Designing a minibinder against a MoaD/ThiS family protein

The site considered here, on a MoaD/ThiS family protein from Pelotomaculum, is built mostly from nonpolar side chains and runs out into a C-terminal tail of methionine, alanine and glycine. The chemical problem is to recognize specifically a surface whose side chains offer few polar groups.

Target sequence: MIVLELYPPLEFKNGERKKCLAGRPEGVSAANLLEEVLQEINSSSGLACRPEDMLLVVDGRAAGGDFKVMDGQTVKIMLMAMGG

Starting minibinder, 93 residues: DVESIAIFLDLVEKKIKEKFKKEPGKAKEIIEEIQLLLIDADPDGDLLSSYVLGMRSGGDEEKREKDIKKMAKMVKDSPKKYEAAQKILKLVQ

Structure prediction before any mutation:
Amino acid sequence: MIVLELYPPLEFKNGERKKCLAGRPEGVSAANLLEEVLQEINSSSGLACRPEDMLLVVDGRAAGGDFKVMDGQTVKIMLMAMGG
Amino acid sequence: DVESIAIFLDLVEKKIKEKFKKEPGKAKEIIEEIQLLLIDADPDGDLLSSYVLGMRSGGDEEKREKDIKKMAKMVKDSPKKYEAAQKILKLVQ
């Protein structure tokens, strides 16, 4: 089981910020996971929800797109402050 | 106070932009570390949200001021959040 946790202002379309995914025995890359998640994020608030706008954090560290997310991990997803 | 937070955001933005011109990969790492510090200080994400929205607000001064006020209150009410702001200042200098 992989736990997804969105940080404000992000939310899923149902208004929740937490969701559990079915386990992935061989893991899933952070890039593929993010692509999945972006389909379910509520974008009606006018925020552009592009992959390059997101920071994923696993085990207290920023996860690059090649990072393999395994069962039992929590993925925290937040907008990146890209400056000005 | 609100003015101090505005100065903080302007300084952080300036330093990050300077770093992007010189070392783009390092600048991204600094942005990531800043956001990790904010999450550690406020796991609910309210401090992070105010920071991110304040940094991204572009010419909407009313929205930016609202986010700055939220941030100032949170930093004032919590030594842990104040400490995170200080760590961020050290990180970008």

The structures are modeled, so every effect on binding is a prediction, not a measurement. Each step makes swaps in the binder and is compared with the reference, the best design up to that point.

1. D42G+M55L alters loop residue Asp42, which has no stable target contact, and Met55 in helix 3, which rests on target Ala81. Predicted binding is greatly reduced, and the starting design remains the reference. No reliable pose emerges. Glycine may loosen the loop or leucine may fit poorly, but the two effects cannot be separated.

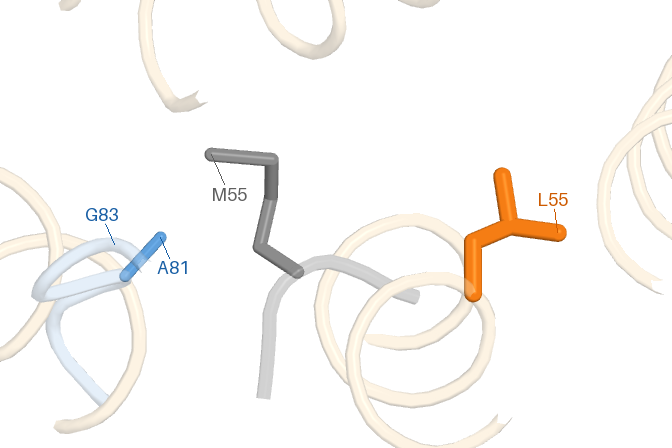
M55L, laid onto the earlier pose near target Ala81 and Gly83, with the old side chain gray, the new one orange and target residues blue. In every panel, a dashed line is a polar contact in that particular model; the discussion ignores those that don't recur across predictions.

2. K28R+M55V replaces Lys28 in helix 2, which lies against target Met80, and Met55, over target Ala81. Predicted binding is improved, and both swaps are carried forward. Arg28 hydrogen-bonds to the backbone of target Glu52 and Met54 and touches Met80 and Met82. Val55 meets target Ala81 and Met82, and binder Arg56 gains a bond to the Met82 backbone. Arginine's broad array of hydrogen-bond donors plausibly helps, although valine may contribute.

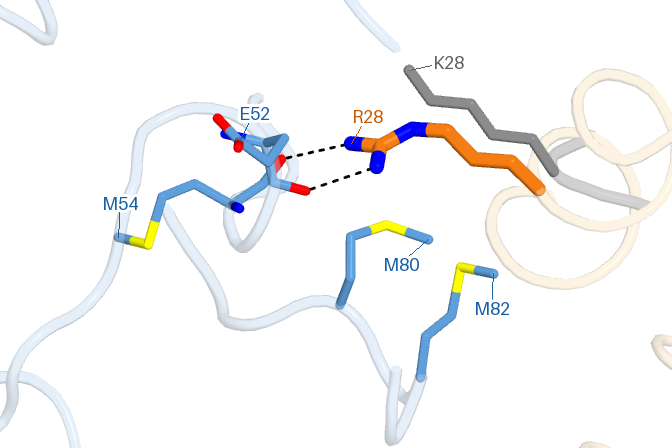
K28R with target Glu52, Met54, Met80 and Met82.

3. R28A+V52A trims Arg28, with its bonds to the target backbone, and Val52, which contacts target Leu79 and Ala81. Predicted affinity is much lower. The binder cannot be placed with confidence, probably because alanine supplies neither arginine's donors nor valine's nonpolar bulk.

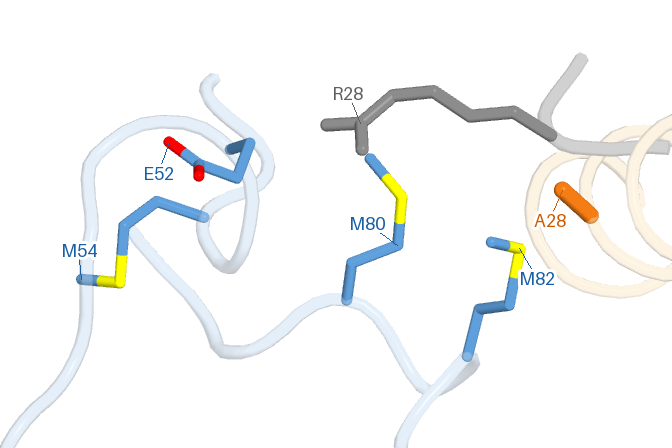
R28A beside target Glu52, Met54, Met80 and Met82.

4. Q35K+I39L changes two helix 2 residues. Gln35 lies against target Leu55 and Met80 and hydrogen-bonds to the backbone of Leu79 and Ala81, while Ile39 touches target Tyr7. Predicted binding is sharply reduced, and no dependable complex results. Glutamine's amide both donates and accepts hydrogen bonds, whereas lysine only donates and may bring a charge into nonpolar surroundings.

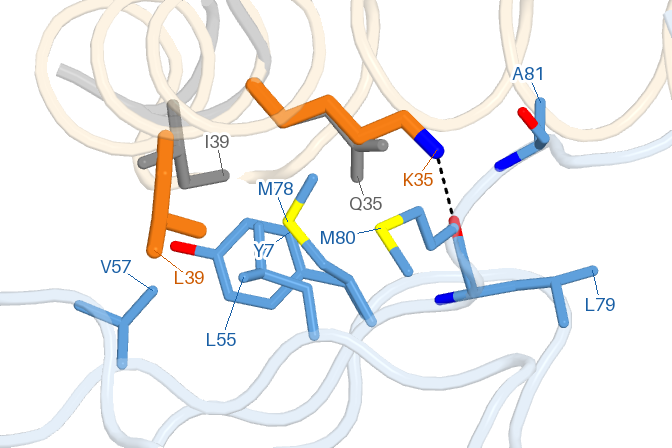
Q35K+I39L with target Tyr7, Leu55, Val57 and Met78 to Ala81.

5. In E13Q+S49T, the outgoing Glu13 of helix 1 touches target Met82 and bonds to the Gly83 backbone, and Ser49 touches target Pro8. Predicted binding is essentially unchanged, so the reference stands. Thr49 keeps the proline contact, while Gln13 has no lasting partner, which suggests that the glutamate's contacts add little here.

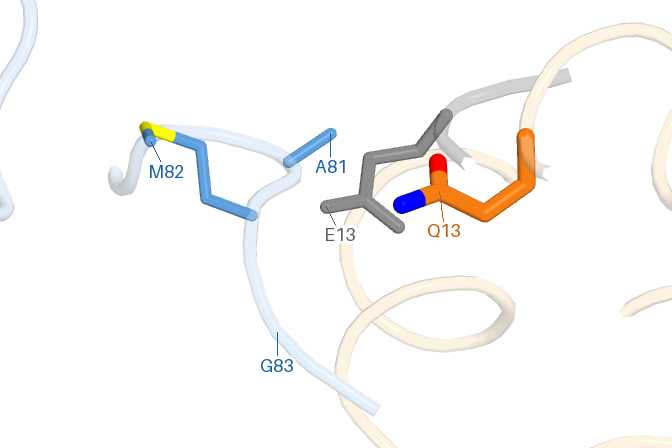
E13Q near target Ala81, Met82 and Gly83.

6. I31W+Q35L replaces Ile31, which sits against target Met80, Ala81 and Met82, and the backbone-bonding Gln35. The variant has lower predicted affinity. Trp31 touches target Met80 and Met82, and Leu35 touches target Leu55, Met78 and Met80 but cannot make the amide's bonds. Binder Arg28 also loses its bond to target Met54, and binder Val55 leaves the tail. Nonpolar contact appears not to compensate for these losses.

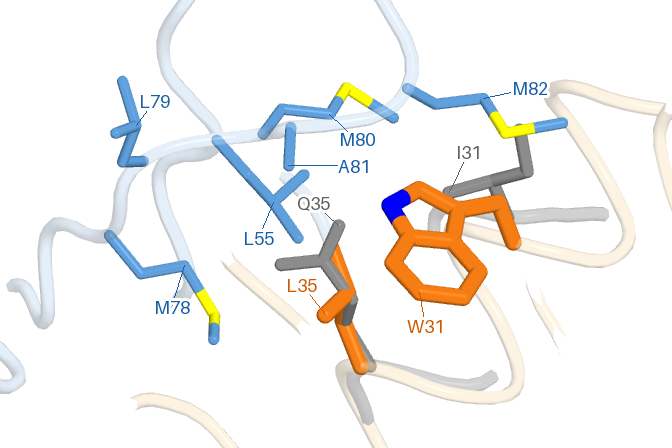
I31W+Q35L with target Leu55 and Met78 to Met82.

7. Q35K+R56Q alters Gln35 along with Arg56, which contacts target Leu79 and bonds to the backbone of Met80 and Met82. Predicted affinity is far lower. There is no trustworthy pose, perhaps because two side chains that hold the tail's backbone are lost at once.

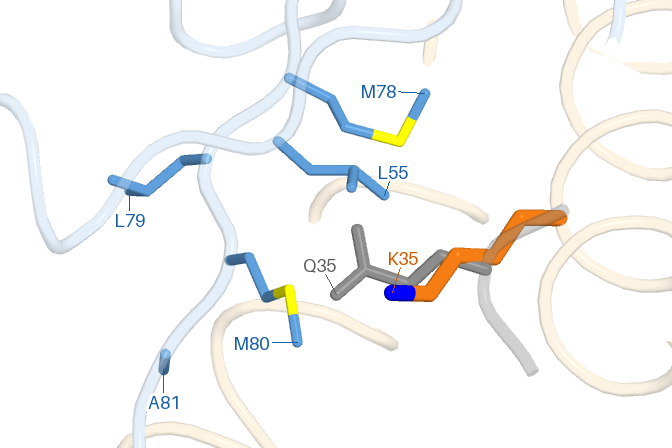
Q35K beside target Leu55 and Met78 to Ala81.

8. I31S+I39L exchanges the isoleucines facing target Met80 to Met82 and target Tyr7, respectively. Predicted affinity is higher, and this design becomes the reference. Ser31 touches only target Met82, and Leu39 stays on target Tyr7. Met82 gains binder Ile16 as a neighbor but loses binder Val55 and the bond from Arg56. A smaller residue at 31 may let the tail settle differently, though the contacts do not clearly explain the gain.

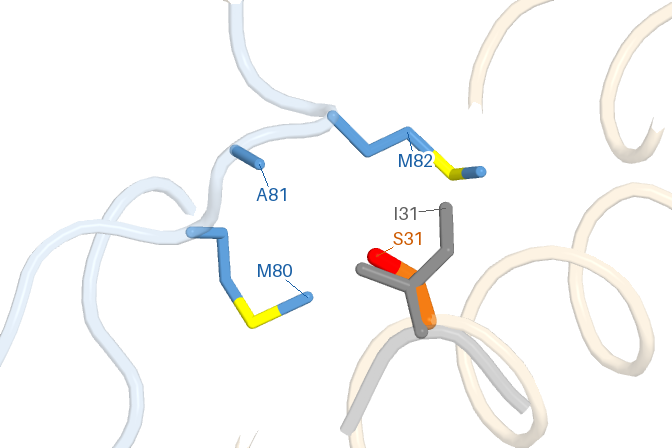
I31S with target Met80, Ala81 and Met82.

9. E13D+Q35K shortens Glu13, now against target Ala81 and Met82, and replaces Gln35, still bonded to target Leu79 and Ala81. Predicted binding is severely reduced, and the pose is uncertain. Lys35 has now given this result with three different partners, making it the likely cause, although it is never tested alone.

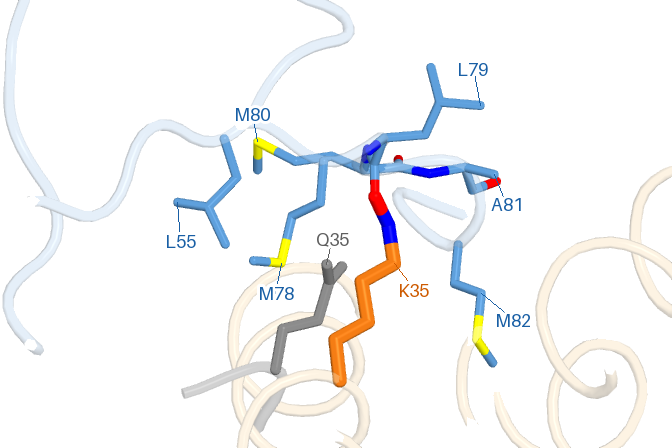
Q35K among target Leu55 and Met78 to Met82.

10. R28K+S31D swaps Arg28, bonded to target Glu52 and Met54, and Ser31, on target Met82. Predicted binding is reduced. Lys28 retains only the Glu52 bond. Asp31 bonds to the backbone of target Ala81 and Met82, but binder Gln35 loses its Ala81 bond and Met80 contact. Aspartate may compete with glutamine for the tail, while lysine seems to bridge less well than arginine.

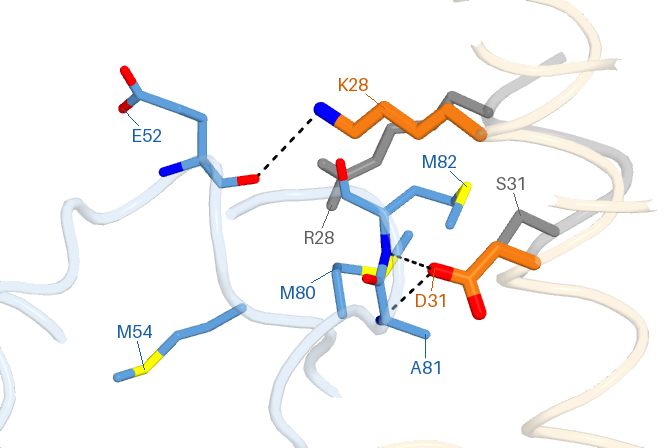
R28K+S31D with target Glu52, Met54 and Met80 to Met82.

11. D10N+I16V falls in helix 1, where Asp10 has no persistent target contact and Ile16 touches target Met82. The pair improves predicted binding and enters the reference. Asn10 likewise lacks a steady partner, and Val16 only grazes the methionine, so the contacts leave the gain unexplained.

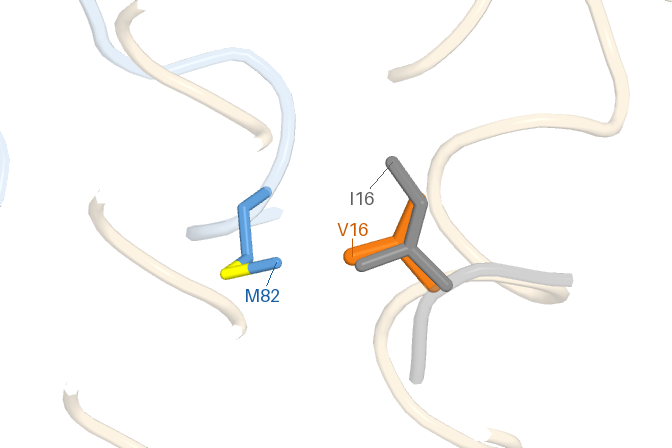
I16V near target Met82.

12. L11N+E13Q changes Leu11, which has no regular contact with the target, and Glu13, on target Ala81 and Met82. Predicted affinity is about the same, and neither swap is kept. Gln13 retains the Met82 contact, while binder Gln35 slips off target Leu55. The charge at position 13 again seems dispensable.

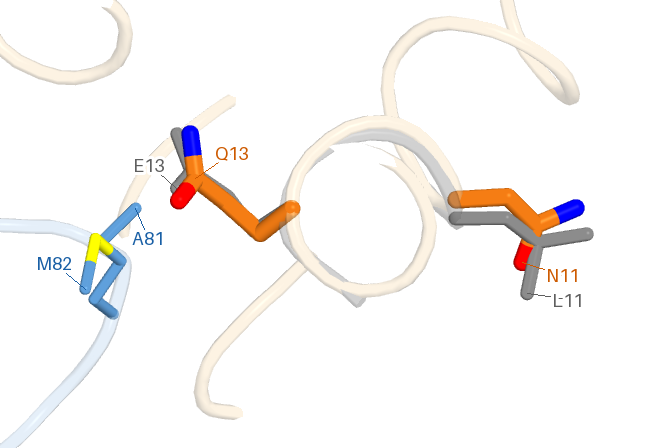
L11N+E13Q with target Ala81 and Met82.

13. L39I+G45K involves Leu39, which rests on target Tyr7, and loop residue Gly45, which just brushes it. Predicted binding is strongly reduced. Ile39 nevertheless adds target Met78, and Lys45 touches target Tyr7 and Pro8 and forms a salt bridge with Glu5. Binder Arg56 loses target Leu79. The added contacts do not account for the decline; the loop may need glycine's conformational freedom.

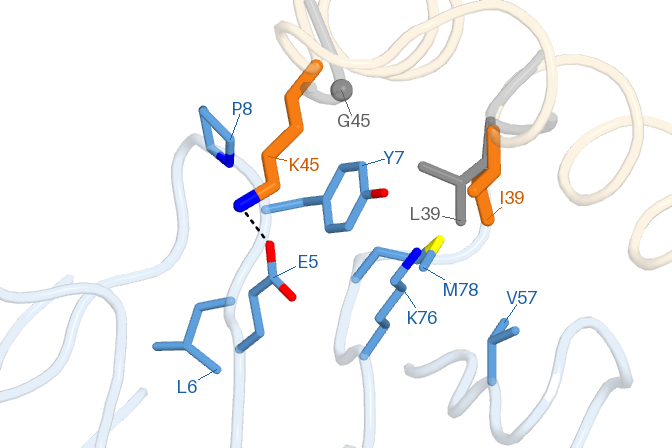
L39I+G45K near target Glu5, Tyr7, Pro8 and Met78.

14. L36Y+L53M replaces the leucines touching target Val57 and Pro9, respectively. The result is a much lower predicted affinity. Tyr36 spreads over target Leu55, Val57, Arg61 and Ala62 and bonds to the Ala62 backbone, while Met53 makes no steady contact. Binder Ser31 loses target Met82, and binder Leu48 loses target Tyr7, so the larger ring may shift the binder on the site.

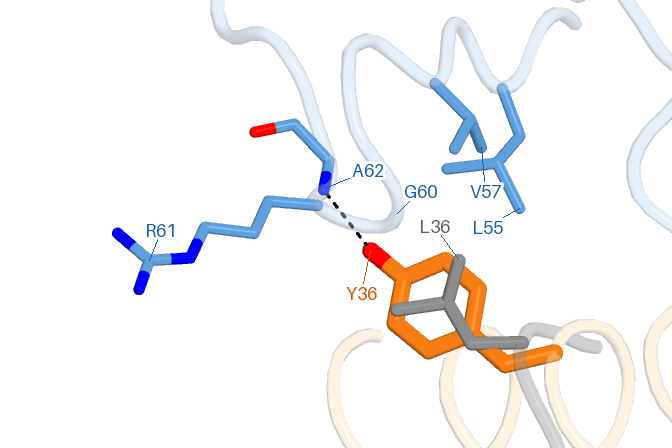
L36Y with target Leu55, Val57 and Gly60 to Ala62.

15. R28E+E32D reverses the charge of the backbone-bonding Arg28 and shortens Glu32, which lies across target Leu55 and Met80. Predicted binding is greatly reduced. Glu28 touches only target Met80, and Asp32 only target Leu55. A carboxylate cannot donate to backbone carbonyls, which probably explains part of the loss.

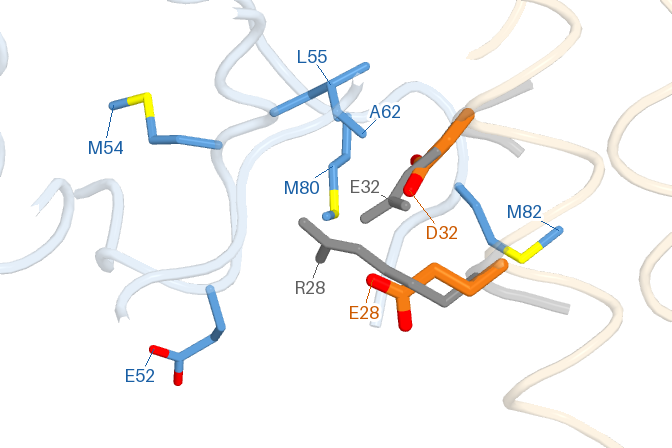
R28E+E32D beside target Glu52, Met54, Leu55 and Met80.

16. E13L+E32H removes two glutamates, the first on target Ala81 and Met82, the second on target Leu55 and Met80. Predicted affinity ends up far lower. Leu13 preserves its position's contacts, but His32 misses target Met80. Binder Arg28 loses its bond to target Met54, and binder Leu48 leaves target Tyr7. Glu32, one helical turn from Arg28, may help orient the arginine.

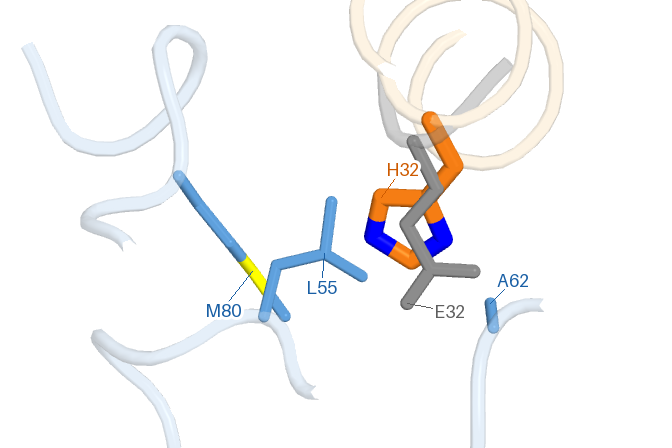
E32H with target Leu55, Ala62 and Met80.

17. E13L+S31D changes Glu13 and Ser31, which both contact target Met82. Predicted binding is heavily reduced. Leu13 remains on the tail and, as in step 10, Asp31 bonds to target Ala81 and Met82 while binder Gln35 loses its Ala81 bond. Binder Arg28 also releases target Met54. The repeated pattern supports competition for the tail, though leucine may share the blame.

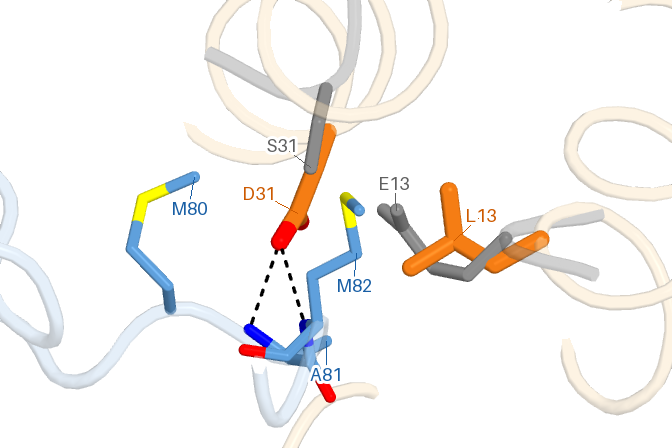
E13L+S31D near target Met80, Ala81 and Met82.

18. R28K+E32R replaces Arg28, bridging target Glu52 and Met54, and Glu32, on target Leu55 and Met80. Predicted affinity is much lower. Lys28 makes neither backbone bond and touches only target Met82, while Arg32 keeps only target Leu55. Two positive charges a turn apart may repel each other, compounding the loss of Arg28.

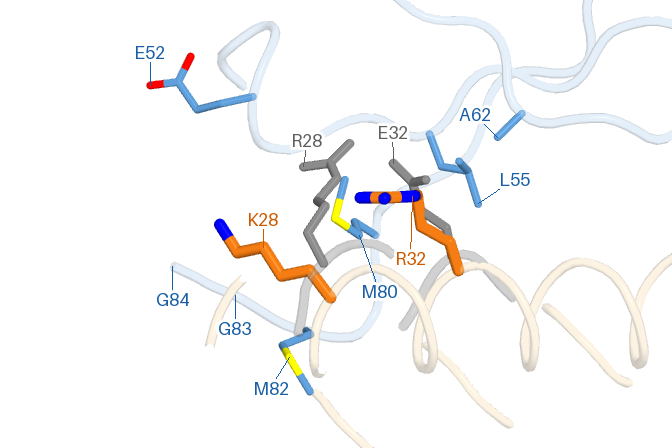
R28K+E32R with target Glu52, Leu55, Met80 and Met82.

The best design is the reference from step 11, which carries D10N+I16V+K28R+I31S+I39L+M55V. Its predicted binding is greatly improved over the start, and its interface is modeled with confidence.

Final sequence: DVESIAIFLNLVEKKVKEKFKKEPGKAREISEEIQLLLLDADPDGDLLSSYVLGVRSGGDEEKREKDIKKMAKMVKDSPKKYEAAQKILKLVQ

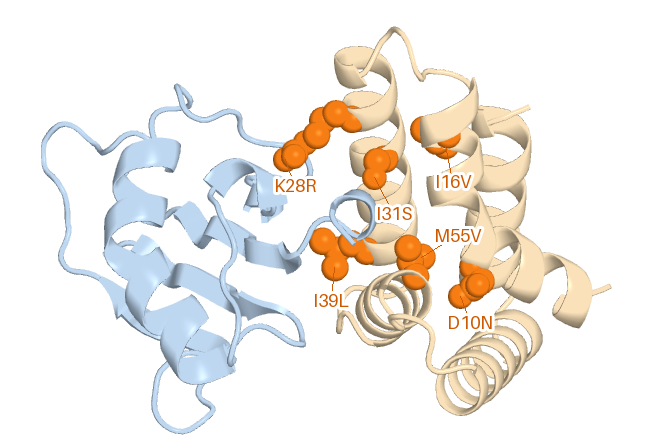
The final complex, with the target pale blue, the binder pale orange and side chains that differ from the start as orange spheres.

The predictions favor a binder that hydrogen-bonds to the target's backbone: Arg28 to target Glu52 and Met54, Gln35 to target Leu79 and Ala81, and Arg56 to target Met80. Nonpolar side chains surround these bonds, with binder Leu36, Leu39, Leu48 and Leu53 covering target Val57, Tyr7, Met78 and Pro9, and binder Tyr51, Val52 and Val55 meeting target Ala81. The models also prefer a small, neutral serine at binder position 31, glutamate at 32 and glycine at 45, and they tolerate glutamine at 13.

They disfavor designs with lysine or leucine at 35, replacements for Arg28 or Glu32, aspartate or tryptophan at 31, or tyrosine at 36. Because the swaps come in pairs, each single-residue preference is an inference. Across the steps, however, new contacts gained at the expense of the backbone bonds from Arg28 or Gln35 accompany lower predicted affinity.